An isoleucine in a proline-rich loop offers a hydrophobic foothold on this target, a deazaflavin-dependent nitroreductase from Actinomycetes. The starting design, a helical minibinder of 86 residues, lies against that loop and the surface beside it. All structures here are modelled, and every verdict on binding is a prediction drawn from them rather than a measurement.

Target: MSSTQTDRTPQPARSSELPAIPTIAEVQDNPDALRAFNTRVVDEFRHNGGTVSGPFRGLNVLLLTMIGAKSGRTRITPLEYFESNGRLLLFGTFGGAPTNPAWVHNLRANAHAHVEVGHDAYDVTAHELPESEGAAVFADIASGHPHLAGYPTPPRTIPVFELVKSPR

Starting binder: MKEELIEEDYEEYLKLYKDEGDGLLGDFAYMFMKSLLSANSAEEVKKYLKNHKNFFEYGKKNSFFRQFFSYIFKKFGIDEYNKLLK

In silico complex, binder last:
């Protein structure tokens, strides 16, 4: 009884652990190596019910699909998200870098996007909060998240976006 | 390939990340390395590692990041931490 079922039950292709982050030499030899790593993050996310491993273990992660502002092509970016007062929030922290991340520019150019979070997938409109409100929201959330509080303070206001589920 | 990487090699690596690493990669890989390269004291290095424990523990298992941490610890005289990289 059990042997037939065991023998015939396919093991899903494991979205195993993330590969090692590419070395300098690997990226120089293959310009797509970082994109390939990012694709592995997306694949792991999708196979594991919306979770990722390695350095990202324990983070709340979503996949944001948007239109690239310069290229016009669809882009999927894994992002850390936060929830506060029923709002789904993204912070343009870029780890404390002095410039905004590219996805901020993409959403400013086209606020319509698609989200995958957990097992859910739906369209959203990204609303950038007013600067003073966004700063207050970020400071409040960061006070409870040491890795956010630990980033360098950049010479810019961190953009804050609320993702609002679209009717369609 | 160099036997020991220098600061310029890590800065070149960061440039390659900038184009593809604006999400999770940017928040944890790019800025983790950039913040440590830009640190001004051992205290800043220790505080940053404390606040990013998951990435430090992940990186200790990766030969590239072990070499990077060794470079940073030597730069700031953090000899105690070099023992943690074995």

Each trial alters the parent sequence, the best binder up to that point, which stays in place unless a variant surpasses it. Substitutions are always in the binder.

The first trial combines D22E and M31I. The binder's Asp22, in a loop, hydrogen-bonds to the backbone of target Ala102 and Trp103, while its Met31, in helix 2, rests on target Gly95 and Ala97. In this binder, the pair is predicted to reduce binding. The model finds no reliable placement for the variant, so the loss cannot be traced to particular contacts.

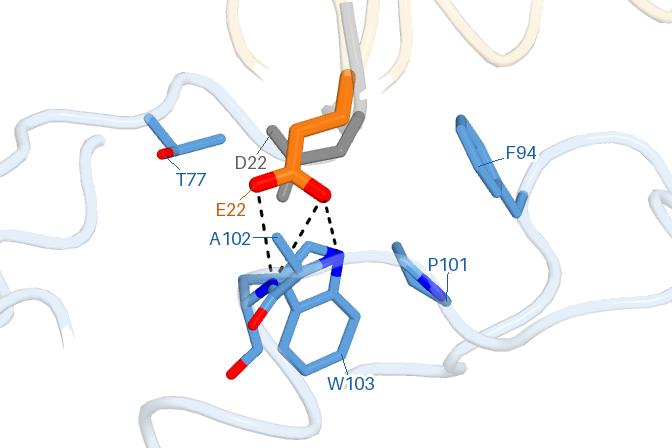
D22E near target Phe94, Ala102 and Trp103, with the old side chain gray, the new one orange and target residues blue. Dashes in these pictures mark polar contacts in a single prediction; the discussion ignores those that don't recur across predictions.

N51I and Y58V both fall in helix 3, where Asn51 touches target Gly150 and Tyr58 lies against target Ile21, Gly54 and Pro55. The variant's engagement with the target likely intensifies, and it becomes the parent sequence. Ile51 settles against target Pro146 and His147, while Val58 keeps the tyrosine's partners. A nonpolar side chain plausibly suits those two rings better than an amide does, although Y58V may also contribute.

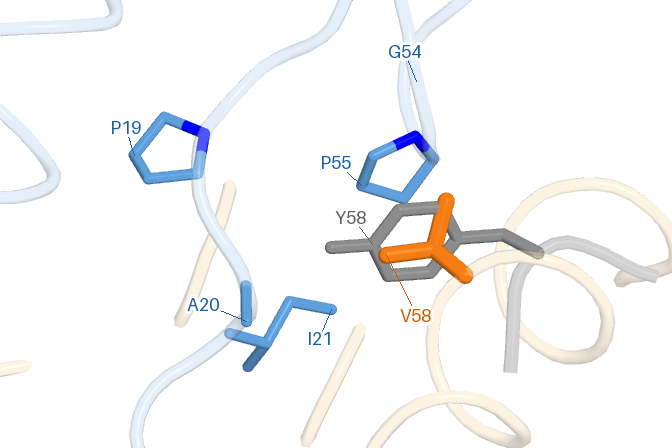
Y58V beside target Ile21, Gly54 and Pro55.

Next come K18Q and F55D. Lys18 in helix 1 leans on target Phe94, and Phe55 in helix 3 covers target Ile21 and Pro55. With both in place, the binder is predicted to underperform the parent sequence by a wide margin. No dependable complex emerges. Burying a carboxylate against hydrophobic residues is costly, which makes F55D the likelier cause.

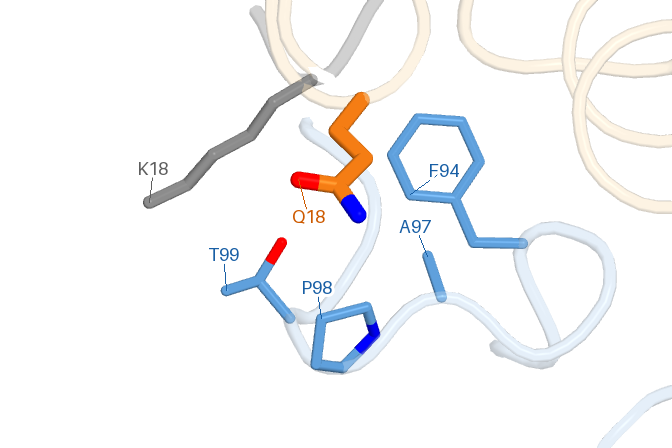
K18Q near target Phe94, Ala97 and Pro98.

D27E lengthens a helix 2 side chain that hydrogen-bonds to the backbone of target Phe94 and Gly95, and I51M replaces the isoleucine on target Pro146 and His147. In this variant, the modelled association is weaker than in the parent sequence. Glu27 keeps the backbone bonds and adds hydrogen bonds to target Thr93 and Tyr151, but Met51 only grazes its partners, and binder Tyr17 loses its bond to the backbone of target Pro22. The added polar contacts apparently fail to repay these losses.

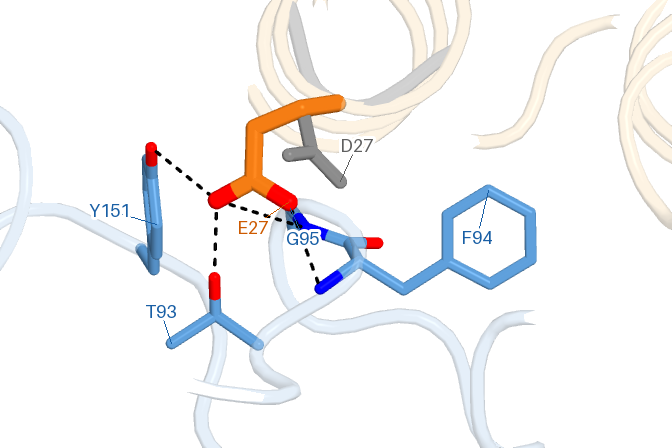
D27E among target Thr93, Phe94, Gly95 and Tyr151.

L24E and M31N both alter helix 2. Leu24 nestles among target Phe56, Val61, Pro78, Leu79 and Glu80, with a main-chain hydrogen bond to Pro78, and Met31 now touches target Gly95, His147 and Tyr151. The interface after these substitutions is plausibly far less stable. The binding arrangement becomes uncertain. Both changes remove nonpolar surface, and Glu24 would bring a negative charge into a largely hydrophobic pocket beside the target's own Glu80.

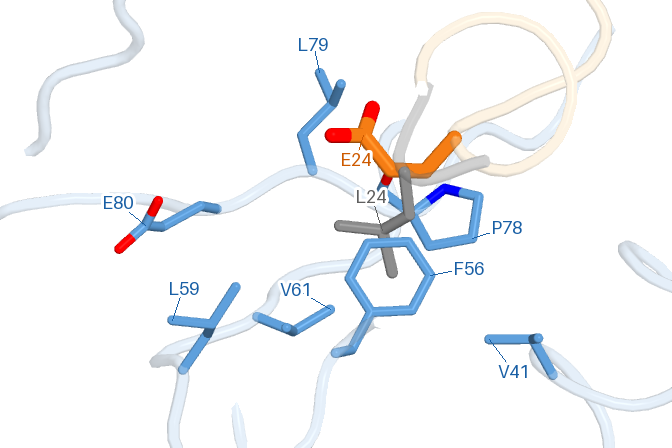
L24E amid target Phe56, Val61, Pro78, Leu79 and Glu80.

The following trial pairs M31F, at the contact with target Gly95, His147 and Tyr151, with F55M, at the contact with target Ile21 and Pro55. It seems from the model that this variant binds about as strongly as the parent sequence, which is retained. Phe31 meets target His147, Gly150 and Tyr151, and Met55 keeps both of the phenylalanine's partners. Each position may accept more than one sizeable hydrophobic residue, though a gain at one could mask a loss at the other.

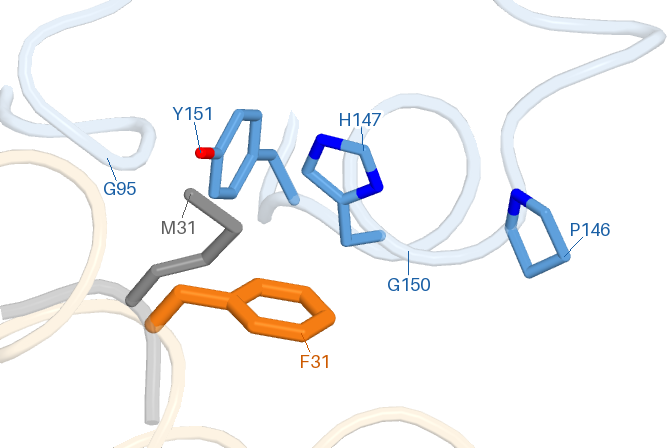
M31F beside target His147, Gly150 and Tyr151.

G26S adds a side chain where helix 2 just brushes target Phe94. N62P replaces a loop asparagine that hydrogen-bonds to the backbone of target Ile21. Together they are expected to reduce binding. Ser26 rests on Phe94, but Pro62 makes no lasting contact, and binder Phe65 loses its hold on Ile21. Proline cannot donate a hydrogen bond and restricts the backbone, either of which could loosen this edge of the interface.

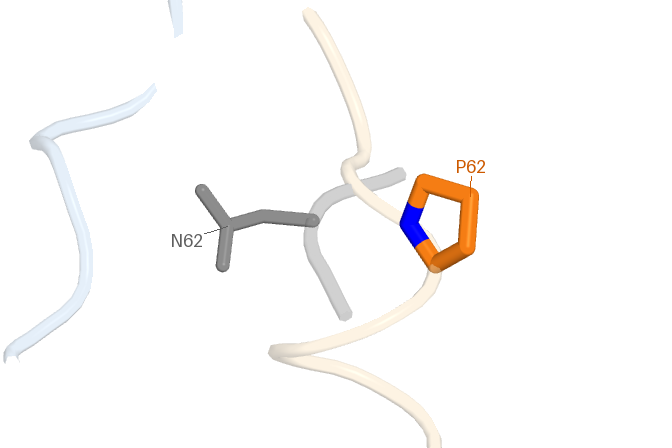
N62P, with the old binder laid onto the new pose and no target residue near enough to be drawn.

L16Y and Y48F add one aromatic ring and strip the hydroxyl from another. Leu16 in helix 1 contacts target Ile24, and Tyr48 in helix 3 hydrogen-bonds to the backbone of target Gly150. The variant's engagement with the target likely fades. Tyr16 lies on target Val27 instead, while Phe48 scarcely reaches Gly150. The missing hydroxyl is one possible reason, but binder Tyr17 also loses its bond to target Pro22.

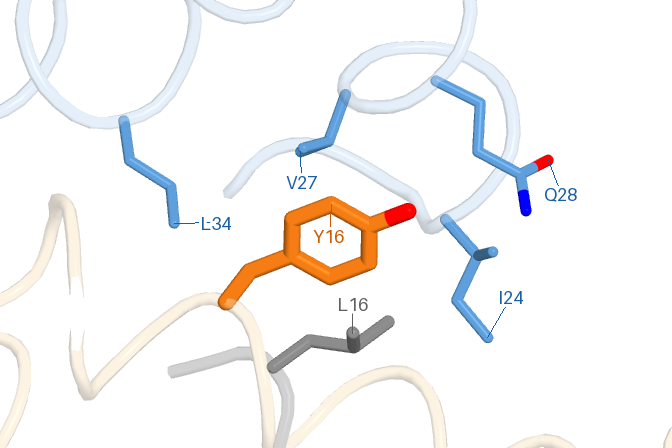
L16Y near target Ile24, Val27 and Gln28.

D22E returns, now with L24I. In the parent sequence, Asp22 bonds to the backbone of target Ala102 and Trp103, and Leu24 fills the pocket between target Phe56 and Pro78. With these substitutions, the binder is computed to underperform the parent sequence. Glu22 forms a salt bridge with target Arg75 and keeps the Trp103 bond, but gives up the one to Ala102. The binder's new Ile24 retains all the leucine's partners. Since both variants carrying D22E fare worse, the shorter acid may fit better, although neither isolates it.

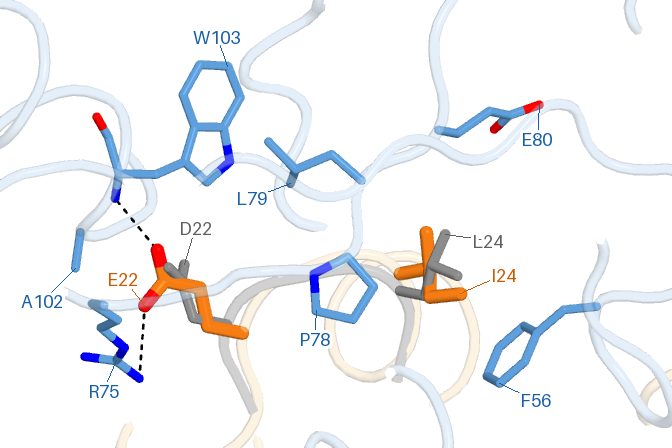
L24I and D22E with target Phe56, Arg75, Pro78, Ala102 and Trp103.

E20S shortens a helix 1 residue that touches target Leu34 and forms a salt bridge with target Arg35. M31W enlarges the residue on target Gly95, His147 and Tyr151. In this variant, predicted binding is weaker than in the parent sequence. Ser20 keeps Leu34 but loses the salt bridge, and Trp31 trades His147 for target Pro152. The serine may be too small for its site, or the indole too bulky.

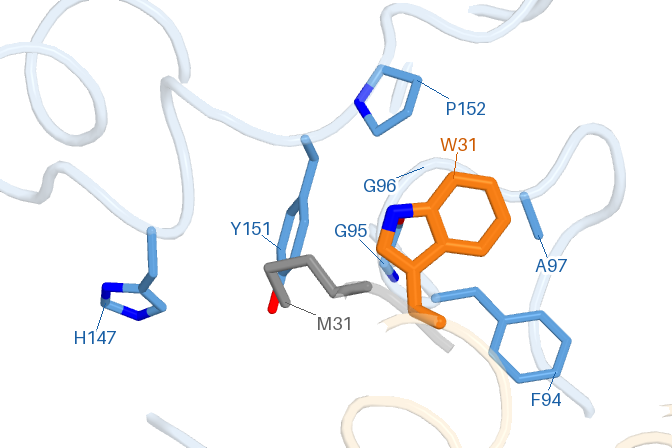
M31W near target Gly95, His147, Tyr151 and Pro152.

D22Y replaces the aspartate bonded to target Ala102 and Trp103, while V58I extends the valine on target Ile21, Gly54 and Pro55. The modelled interface is plausibly much less stable. Tyr22 turns to target Leu34 and Arg35, abandoning both backbone bonds, and binder Glu20 loses Leu34. Ile58 exchanges Ile21 for target Leu18. The likelier culprit is the tyrosine, which cannot reproduce the reach and charge of a small carboxylate.

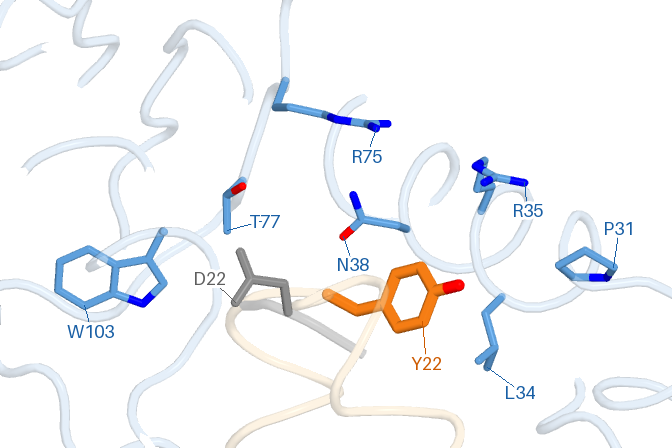
D22Y near target Leu34, Arg35 and Trp103.

E20D shortens the acid that meets target Leu34 and Arg35. N54R replaces a helix 3 asparagine that touches target Pro55 and hydrogen-bonds to the backbone of target Arg57. The variant seems, by prediction, to bind far less strongly than the parent sequence. It has no convincing bound arrangement, so any reason is tentative: aspartate offers less reach, and Arg54 would put a positive charge near the target's Arg57.

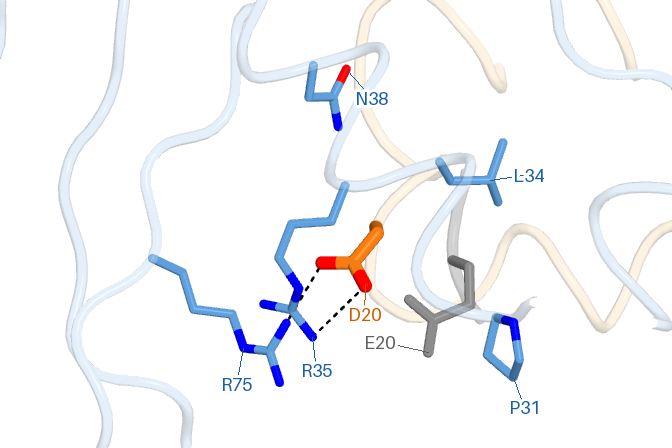
E20D near target Pro31, Leu34 and Arg35.

E20Y and V58Y introduce two tyrosines, one for the glutamate on target Leu34 and Arg35, the other for the valine on target Ile21, Gly54 and Pro55. In this binder, they are predicted to boost binding greatly, and the variant becomes the parent sequence. Tyr20 forgoes the salt bridge and lies on target Pro31 and Leu34, a nonpolar patch suited to a ring. Tyr58 keeps the valine's contacts and hydrogen-bonds to the backbone of target Leu18 and Pro19. Either may drive the gain. Because Tyr58 restores the starting residue, the earlier improvement probably owed more to Ile51 than to Val58.

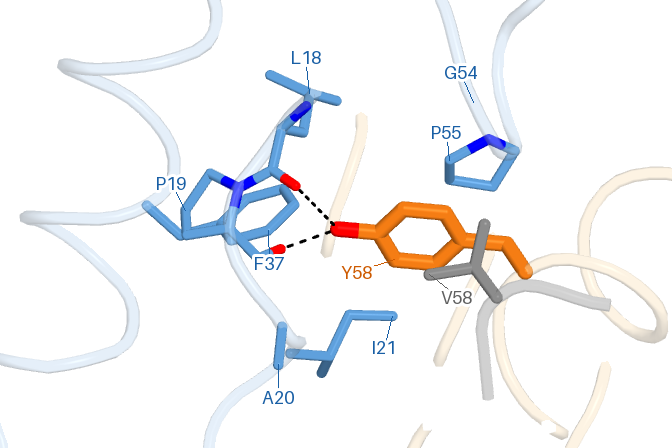
V58Y with target Leu18, Pro19, Ile21, Gly54 and Pro55.

Y20I and I51F swap aromatic and branched side chains. Tyr20 covers target Pro31 and Leu34, and Ile51 sits on target Pro146 and His147. The variant's engagement with the target likely fades sharply. Ile20 contacts Leu34 and target Arg35 but misses Pro31, and Phe51 leaves both its former partners for target Gly150. Both positions remain hydrophobic, which suggests that shape matters as well.

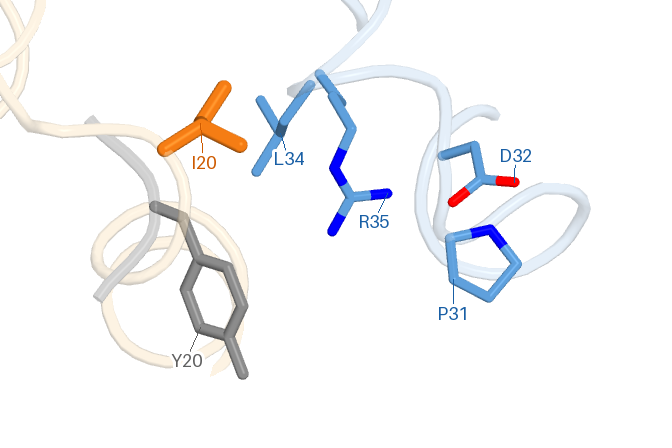
Y20I near target Pro31, Leu34 and Arg35.

L24F enlarges the leucine in the pocket lined by target Phe56, Val61 and Leu79, and I51L moves the branch point of the residue on target Pro146 and His147. With both in place, the binder is expected to fall far short of the parent sequence. The model cannot place it with confidence. A phenyl ring may overfill the pocket, although the loss of Ile51 could also be responsible.

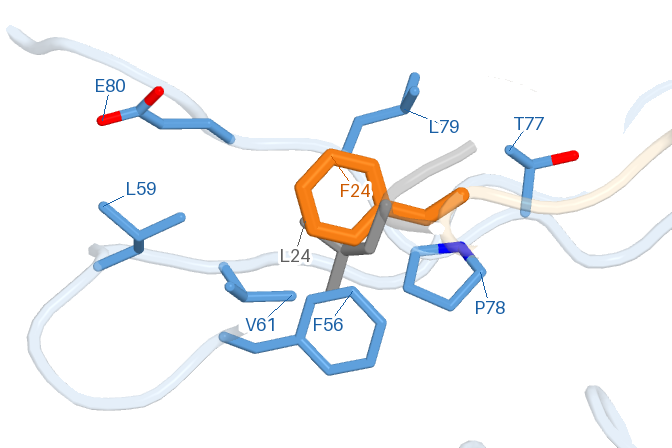
L24F amid target Phe56, Val61, Pro78 and Leu79.

Y17V and N62S each shrink a side chain. Tyr17 in helix 1 now rests on target Leu34, and Asn62 hydrogen-bonds to the backbone of target Ile21. In this variant, the computed association is stronger than in the parent sequence, and both substitutions are kept. Ser62 preserves the hydrogen bond, while Val17 only skims target Leu34 and Phe94. Neither adds much directly, but binder Leu25 gains a main-chain bond to target Asn38, binder Glu12 reaches target Ile24, and Tyr58 settles on target Pro19. The smaller residues may let the binder seat more closely.

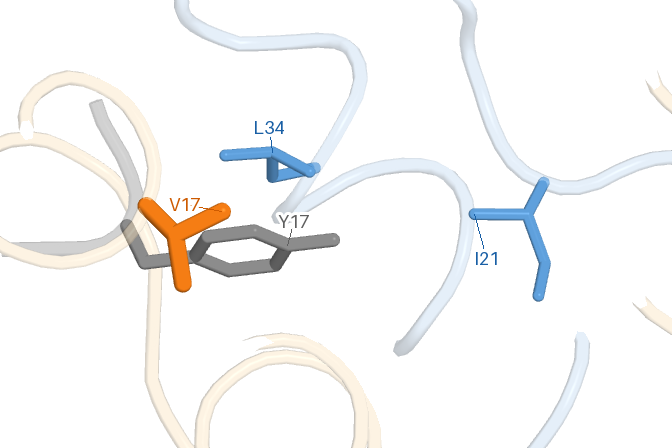
Y17V near target Ile21 and Leu34.

That variant is the best overall. It carries Y17V, E20Y, N51I and N62S, has a confidently modelled interface, and is predicted to bind far better than the starting design.

Final binder: MKEELIEEDYEEYLKLVKDYGDGLLGDFAYMFMKSLLSANSAEEVKKYLKIHKNFFEYGKKSSFFRQFFSYIFKKFGIDEYNKLLK

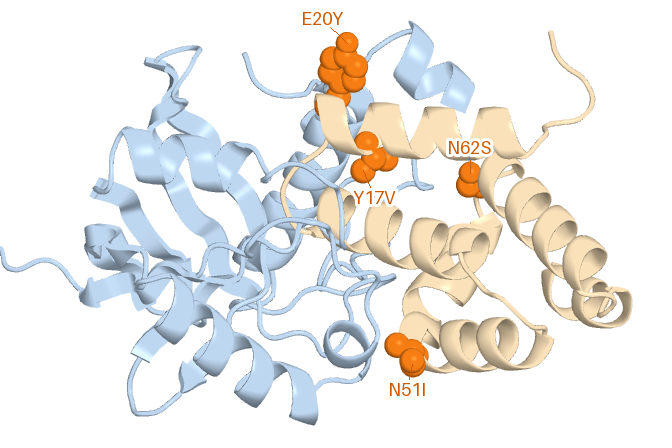
The final complex, with the target pale blue, the binder pale orange and side chains that differ from the start as orange spheres.

The predictions favor a binder with well-fitted hydrophobic contacts: leucine at position 24 in the pocket by target Phe56 and Pro78, isoleucine at 51 on target Pro146 and His147, and tyrosine at 20 on target Pro31 and Leu34. Methionine or phenylalanine appears acceptable at 31, by target Tyr151, and at 55, on target Ile21 and Pro55. Around these, they favor side chains that hydrogen-bond to the target's backbone: aspartate at 22 for Ala102, asparagine at 54 for Arg57, tyrosine at 58 for Leu18 and Pro19, and serine or asparagine at 62 for Ile21. Position 17 can be small.

They disfavor acids at binder positions 24 and 55, extra bulk at 22 and 24, arginine at 54, proline at 62 and other hydrophobic shapes at 51. Since every trial changes two residues, each of these preferences remains an inference from pairs.